# Substitutions in a minibinder against an outer membrane beta-barrel protein

The target is an outer membrane protein beta-barrel domain-containing protein from bacteria.

Target sequence: MKRLLIPLALAVATPAAAVEYLDDSPYARRRSLILTVGPGATYSERISGDAAVSGLAGQLDLGAAITVGYEGDEVFLLARGSTGRPGEELALITGYRSMFGSESWRTFFDLGVSVRPISGPWLGPRIGFGARHTLSDHFALYGGLGFTFGFGSGLRADTELFTGLQWIIPVGSAS

Starting minibinder sequence: GLEDLFQRLVEIVAEHVRRFAEIKRMAREGEGSREEIDRAFAEANADFARDFLATYPRFFAALRQQ

Co-folded model of the target and the binder:
Amino acid sequence: MKRLLIPLALAVATPAAAVEYLDDSPYARRRSLILTVGPGATYSERISGDAAVSGLAGQLDLGAAITVGYEGDEVFLLARGSTGRPGEELALITGYRSMFGSESWRTFFDLGVSVRPISGPWLGPRIGFGARHTLSDHFALYGGLGFTFGFGSGLRADTELFTGLQWIIPVGSAS
Amino acid sequence: GLEDLFQRLVEIVAEHVRRFAEIKRMAREGEGSREEIDRAFAEANADFARDFLATYPRFFAALRQQ
């Protein structure tokens, strides 16, 4: 019964399927490709065998997303390079970002997975939440907290502080 | 234990998803003013952050003790 938690986390499509709105809605968003660069930091706790290792690493994210649905929710991919403790790592993060709000300040909630294919390996579910400030039709800043629970070479929990400068590129037909 | 704390975290997330789905439905159907909808999103985010951040450090500490 308790192992049904993974199917619940995979129900990420429920928010997207609930999106039906009027074309003139202030929540309607133009389809866009979104490119991201941003610094951050991650504090991790790792347990591998009998050893426990914890530490703080600095990170840089490079990412791309595409908007889906009317409210500008996103499917995204991040490549995250980090350095610090426990050393240099690469993470690939993909997920669904639910966007909320109708003005230049919007909040978001992420559900996804993170893979660290080289330094472990590790794989696990990730959530995140934060805010985005739209600076113009083409640029935004965001920041937030992320949480990844990793499995593979043991158990791992990552607590992330992430930021991003985003370039918003309209694609397809404008409506 | 660790499993119970993870279960609690998932329940917090599931409630957040359900609550936001209702707010998105209200926005789509024109129920409530723009300000009321934006306030509802803000309140849902605050409640989620409070509940999740109250539980996650306990989960993190429990992981440490494995």

All structures and outcomes described here are computed predictions, and none has been measured experimentally.

## 1. A49I

The first candidate carries A49I, in the binder's second helix, and is predicted to bind much more tightly than the starting design. Both alanine and isoleucine rest against target F129, but the larger, branched side chain probably covers the aromatic ring more fully. This candidate becomes the current lead.

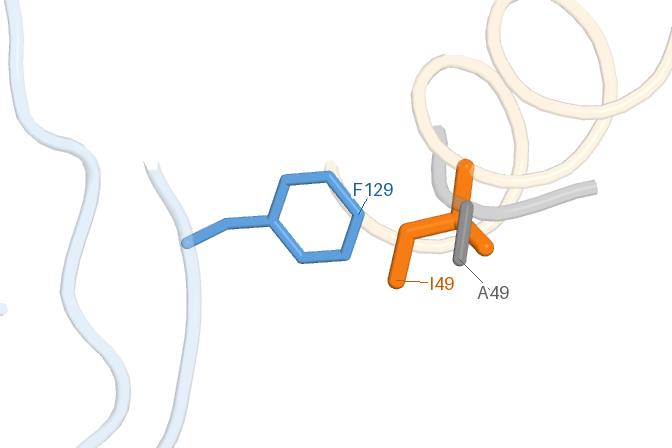
A49I beside target F129, with the old side chain in gray, the new one in orange and the target residue in blue. Only one of the repeated predictions is pictured each time, with dashes for its possible hydrogen bonds; some don't hold up in repeat predictions, and the text doesn't count them.

## 2. V13P

V13P, in the first helix, brings a large predicted loss and is not kept. Proline meets target I127 as valine does, but the binder shifts: its L9 leaves target F149, and its L63 leaves target E45 and A157. Lacking a backbone amide hydrogen, proline probably distorts the helix and thereby disturbs distant contacts.

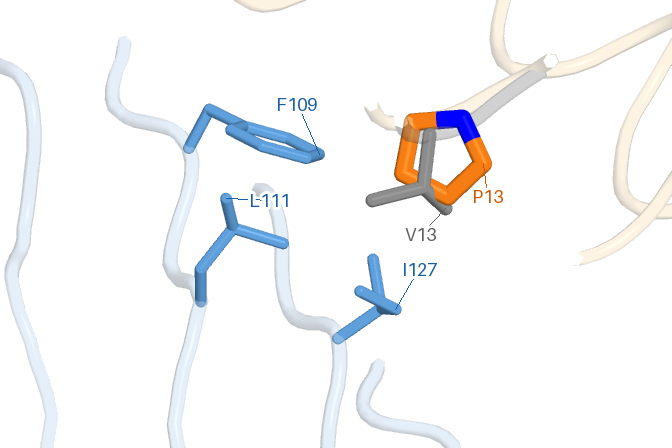
V13P with target F109, L111 and I127.

## 3. E15D

Shortening an acidic side chain in the first helix, E15D is predicted to be harmless. Neither residue has a lasting contact with the target, and the charge is preserved. Binder N45 now touches target F100 without evident benefit, so the current lead stands.

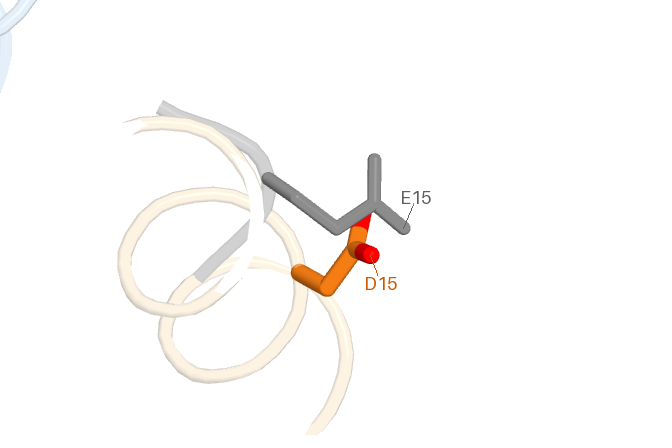
E15D, with no target residue near enough to be shown.

## 4. R64W

Near the end of the second helix, R64W is predicted to destabilize the complex severely. Arginine lies against target E45 and forms a salt bridge with it, which neutral tryptophan cannot do. That loss is a plausible cause, although the candidate cannot be placed reliably on the target. R64 is retained.

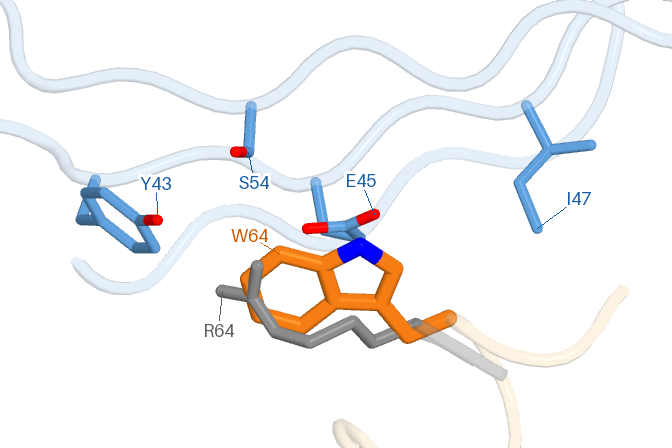
R64W laid onto the current lead's pose, with target Y43, E45, I47 and S54.

## 5. F6D

The candidate with F6D, early in the first helix, is predicted to bind far more weakly and is set aside. Phenylalanine packs against target F149, whereas the aspartate variant has no dependable modelled arrangement. A short, charged side chain is presumably a poor partner for this nonpolar ring.

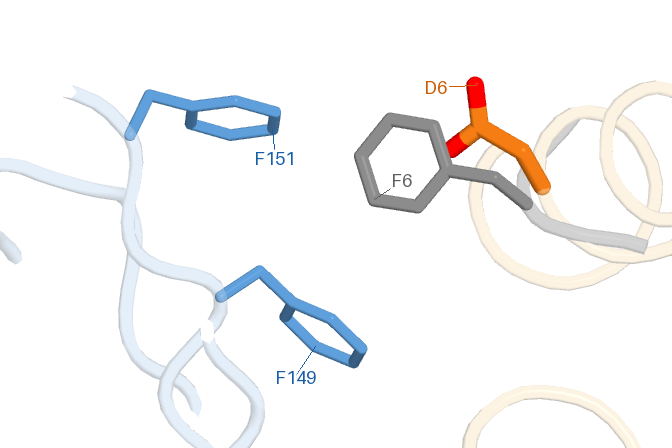
F6D superimposed on the current lead's pose, near target F149 and F151.

## 6. F20L and F60L

Together, F20L in the first helix and F60L in the second give a large predicted gain. Binder L20 keeps the contact with target F100 and adds F109, while binder L60 stays against target E45 but gives up Y43 and A157. The smaller leucines may let the helices settle more comfortably, though their contributions cannot be separated. Both enter the current lead.

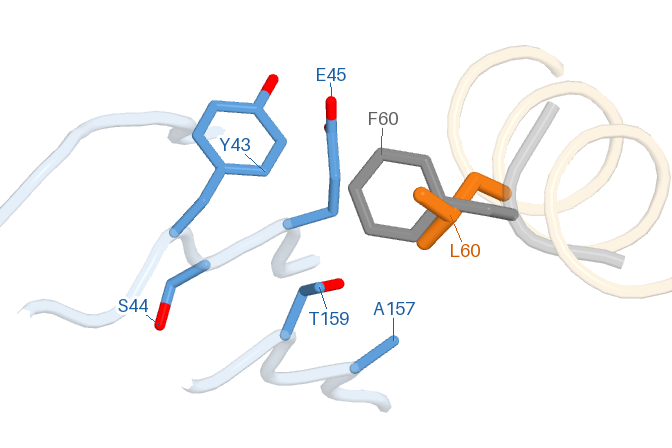
F60L with target Y43, S44, E45, A157 and T159.

## 7. H16W

H16W, in the first helix, is expected to hurt greatly, and histidine stays. Both residues lie against target F109, so the contacts alone do not explain the result. The larger indole ring may be difficult to accommodate.

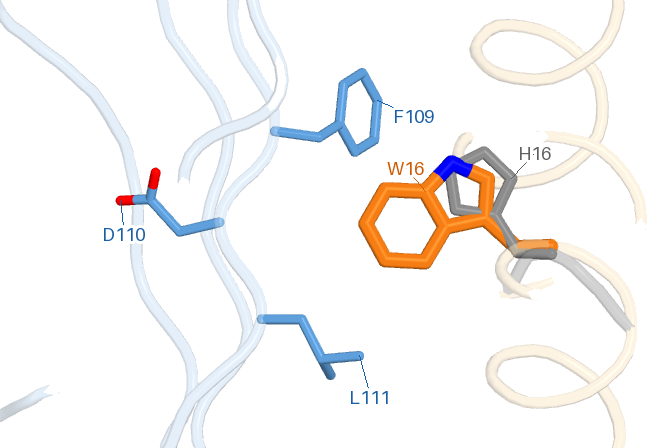
H16W with target F109, D110 and L111, the earlier binder laid onto the new pose.

## 8. I49L

Exchanging isomers in the second helix, I49L leaves predicted binding essentially unchanged. Leucine maintains the contact with target F129, a ring that binder N45 now reaches and binder F48 leaves. The site appears to accept either branching pattern, and the current lead keeps I49.

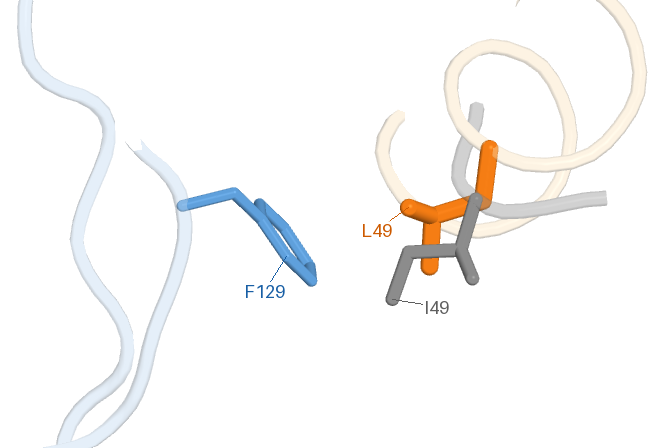
I49L beside target F129.

## 9. R28I and L60K

Pairing R28I in the first helix with L60K in the second is predicted to be harmful. Binder position 28 moves from target Y21 to L22 and Y70. The new lysine still touches target E45, adding a salt bridge to it and a contact with A157, but binder Y56 no longer packs against target T159. The added charge pair apparently fails to offset the other changes, and neither substitution is kept.

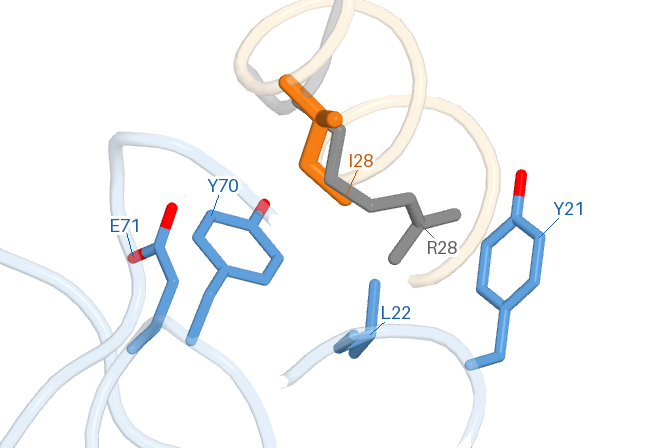
R28I with target Y21, L22, Y70 and E71.

## 10. V13M and R64K

With V13M and R64K, one in each helix, the candidate is predicted to bind more weakly and is dropped. Methionine preserves the contact with target I127, while lysine touches target E45 without arginine's salt bridge. Binder Y56 loses its packing against target T159, although binder E3 gains target R3 and L4, and binder F6 gains target P7. The missing bridge or the longer side chain at position 13 could be responsible.

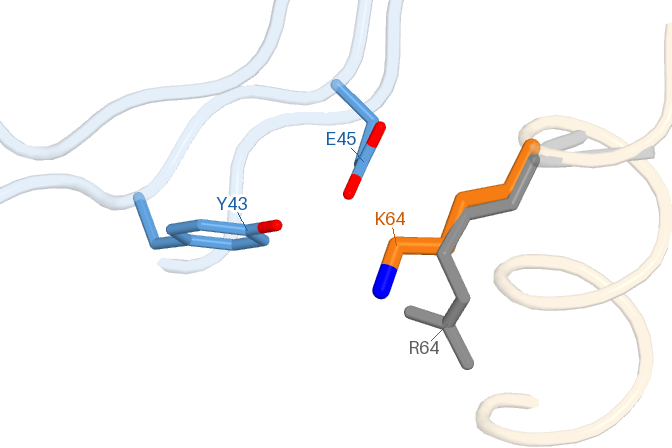
R64K with target Y43 and E45, the earlier binder laid onto the new pose.

## 11. F41V

F41V, in the second helix, is predicted to stabilize the complex and joins the current lead. Valine reaches target F100 just as phenylalanine does. Farther away, binder E3 and F6 gain contacts with target R3 and P7, respectively, suggesting that reduced bulk lets the binder sit more favorably along its length.

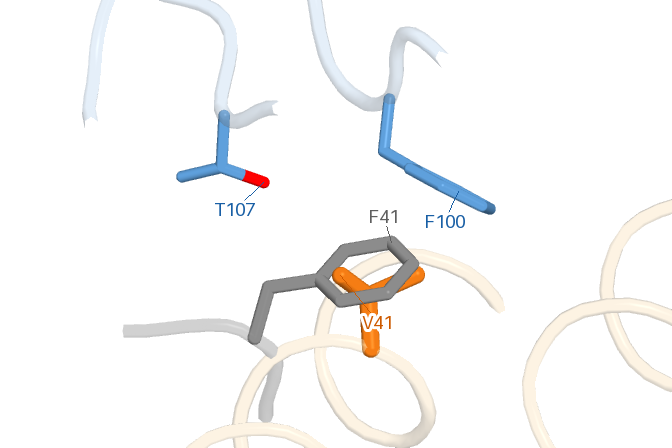
F41V with target F100 and T107.

## 12. A27L and R34H

Combining A27L in the first helix with R34H in the second yields neither a predicted gain nor a loss. In the current lead, neither position engages the target consistently. Leucine now meets target E71 and has a backbone hydrogen bond with Y70, while histidine grazes target S102 and E103. These peripheral contacts seem to add little, and the pair is not adopted.

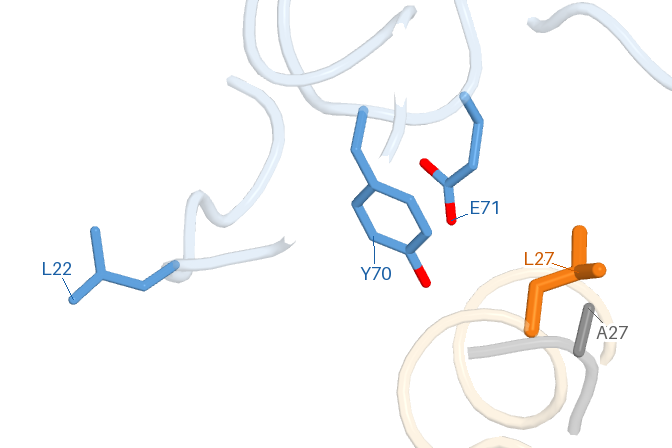
A27L with target L22, Y70 and E71.

## 13. A14L and I49T

A14L and I49T, in the first and second helices, are predicted to be harmless together. Position 14 has no stable target partner before or after. Threonine only brushes target F129, where isoleucine packs, but a new hydrogen bond from binder N45 to target T107 may compensate. The current lead is unchanged.

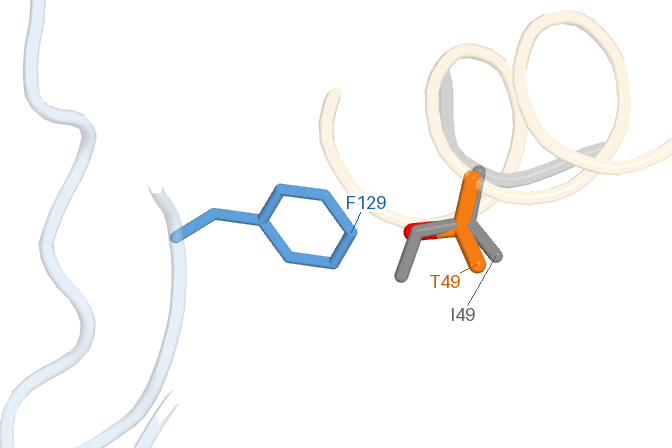
I49T beside target F129.

## 14. V13Y and D38S

A large predicted loss follows from V13Y in the first helix with D38S in the second. Tyrosine touches target L111 as well as I127, and serine gives up aspartate's glancing contact with target G101. Binder K24 loses its hydrogen bond to the target M99 backbone, even as binder R28, F48 and F52 gain contacts. The bulky tyrosine may displace the helix, but its effect is not isolated. Both substitutions are discarded.

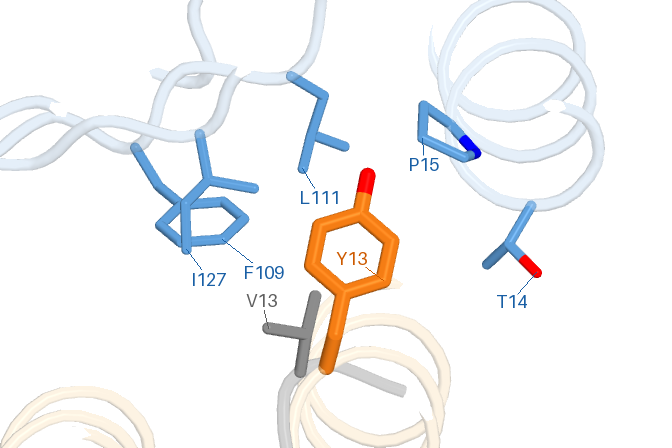
V13Y with target T14, P15, F109, L111 and I127.

## 15. H16F and L63F

Placing a phenylalanine in each helix, H16F and L63F are expected to hurt and are not retained. Binder F16 adds target F129 to the existing F109 contact, and binder F63 adds target F149 and R156. Other contacts also form, but binder L9 loses target F149 and binder F48 loses target F109. The new rings may compete with their neighbors for the same surface.

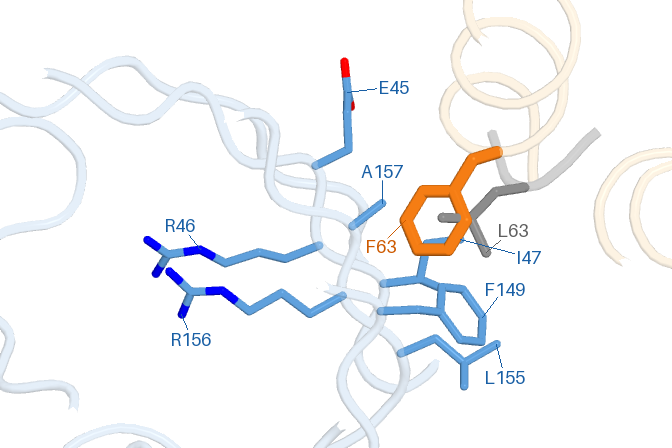
L63F with target E45, R46, I47, F149, L155, R156 and A157.

## 16. K24L and F59Y

K24L in the first helix and F59Y in the second are jointly predicted to destabilize the complex strongly. Lysine forms a salt bridge with target D73, donates a hydrogen bond to the M99 backbone and rests on F100; leucine does none of this. Tyrosine still meets target F149, as binder F52 now does, while packing against target R3 and P7 is lost. Removing the lysine seems the likelier cause, though neither change is tested alone. The current lead stands.

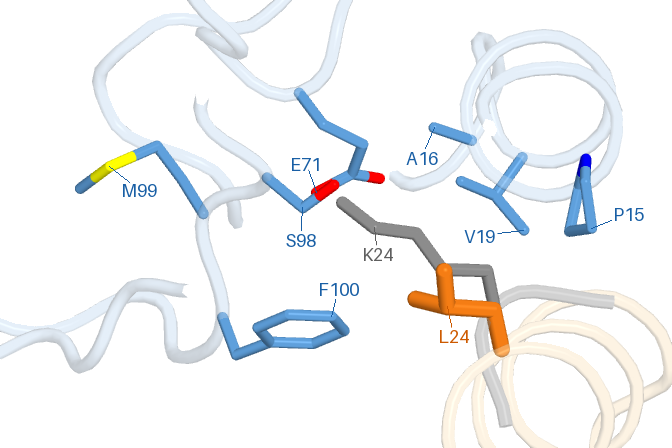
K24L with target P15, A16, V19, E71, S98, M99 and F100.

## 17. N45D and Q66R

Predicted binding stays about the same with N45D in the second helix and Q66R at the binder's C terminus. Either residue at position 45 only skims target T107. Arginine keeps glutamine's contact with target I47 and extends to D50 and A51, hydrogen bonding to the D50 backbone. Lost packing against target R3 and P7 may cancel any benefit, and neither substitution is carried forward.

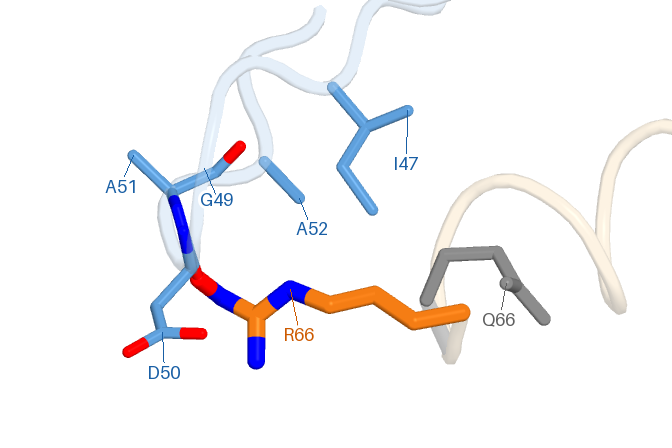
Q66R with target I47, G49, D50, A51 and A52.

## 18. E3R and F6Y

E3R and F6Y, both early in the first helix, are together expected neither to help nor to hurt. Charge reversal removes the contacts of binder E3 with target R3 and L4, including the salt bridge to R3. Tyrosine stays on target F149 and trades P7 for F151. Keeping an aromatic ring here may matter more than keeping the charge pair. The current lead is retained.

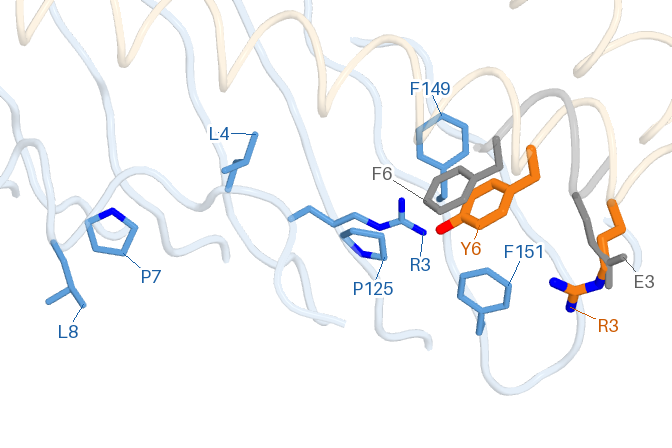
F6Y and E3R with target R3, L4, P7, L8, P125, F149 and F151.

## The final design and the target's preferences

The best design overall is candidate 11, which carries F20L, F41V, A49I and F60L and is predicted to bind much more tightly than the starting design.

Final sequence: GLEDLFQRLVEIVAEHVRRLAEIKRMAREGEGSREEIDRAVAEANADFIRDFLATYPRFLAALRQQ

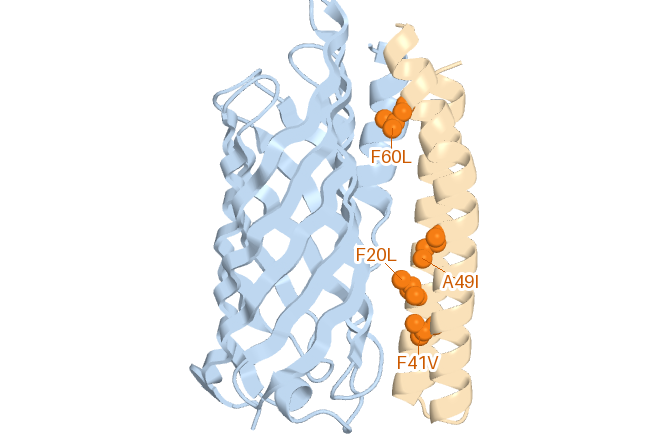
The whole final complex, with the target in pale blue, the binder in pale orange and side chains that differ from the start as orange spheres.

The predictions favor a largely nonpolar binder face across the target's strands. Binder F6, L9, Y56 and F59 cover target F149, while binder F48 and F52 span target F109, F129, I127 and F147. Position 6 appears to suit an aromatic ring and rejects aspartate. At position 49, isoleucine or leucine is favored over alanine, and threonine is tolerated alongside A14L.

Elsewhere, the predictions favor moderate size: leucines at binder positions 20 and 60, tested together, and valine at 41. They also favor keeping V13, H16 and L63, since every candidate enlarging these residues fares worse, although only H16W isolates the effect. Proline at position 13 is strongly disfavored.

Flanking this face, the favored designs pair binder K24 with target D73 and binder R64 with target E45. Extra peripheral contacts bring no evident predicted gain, so the models favor preserving these salt bridges and fitting the nonpolar surface between them without excess bulk.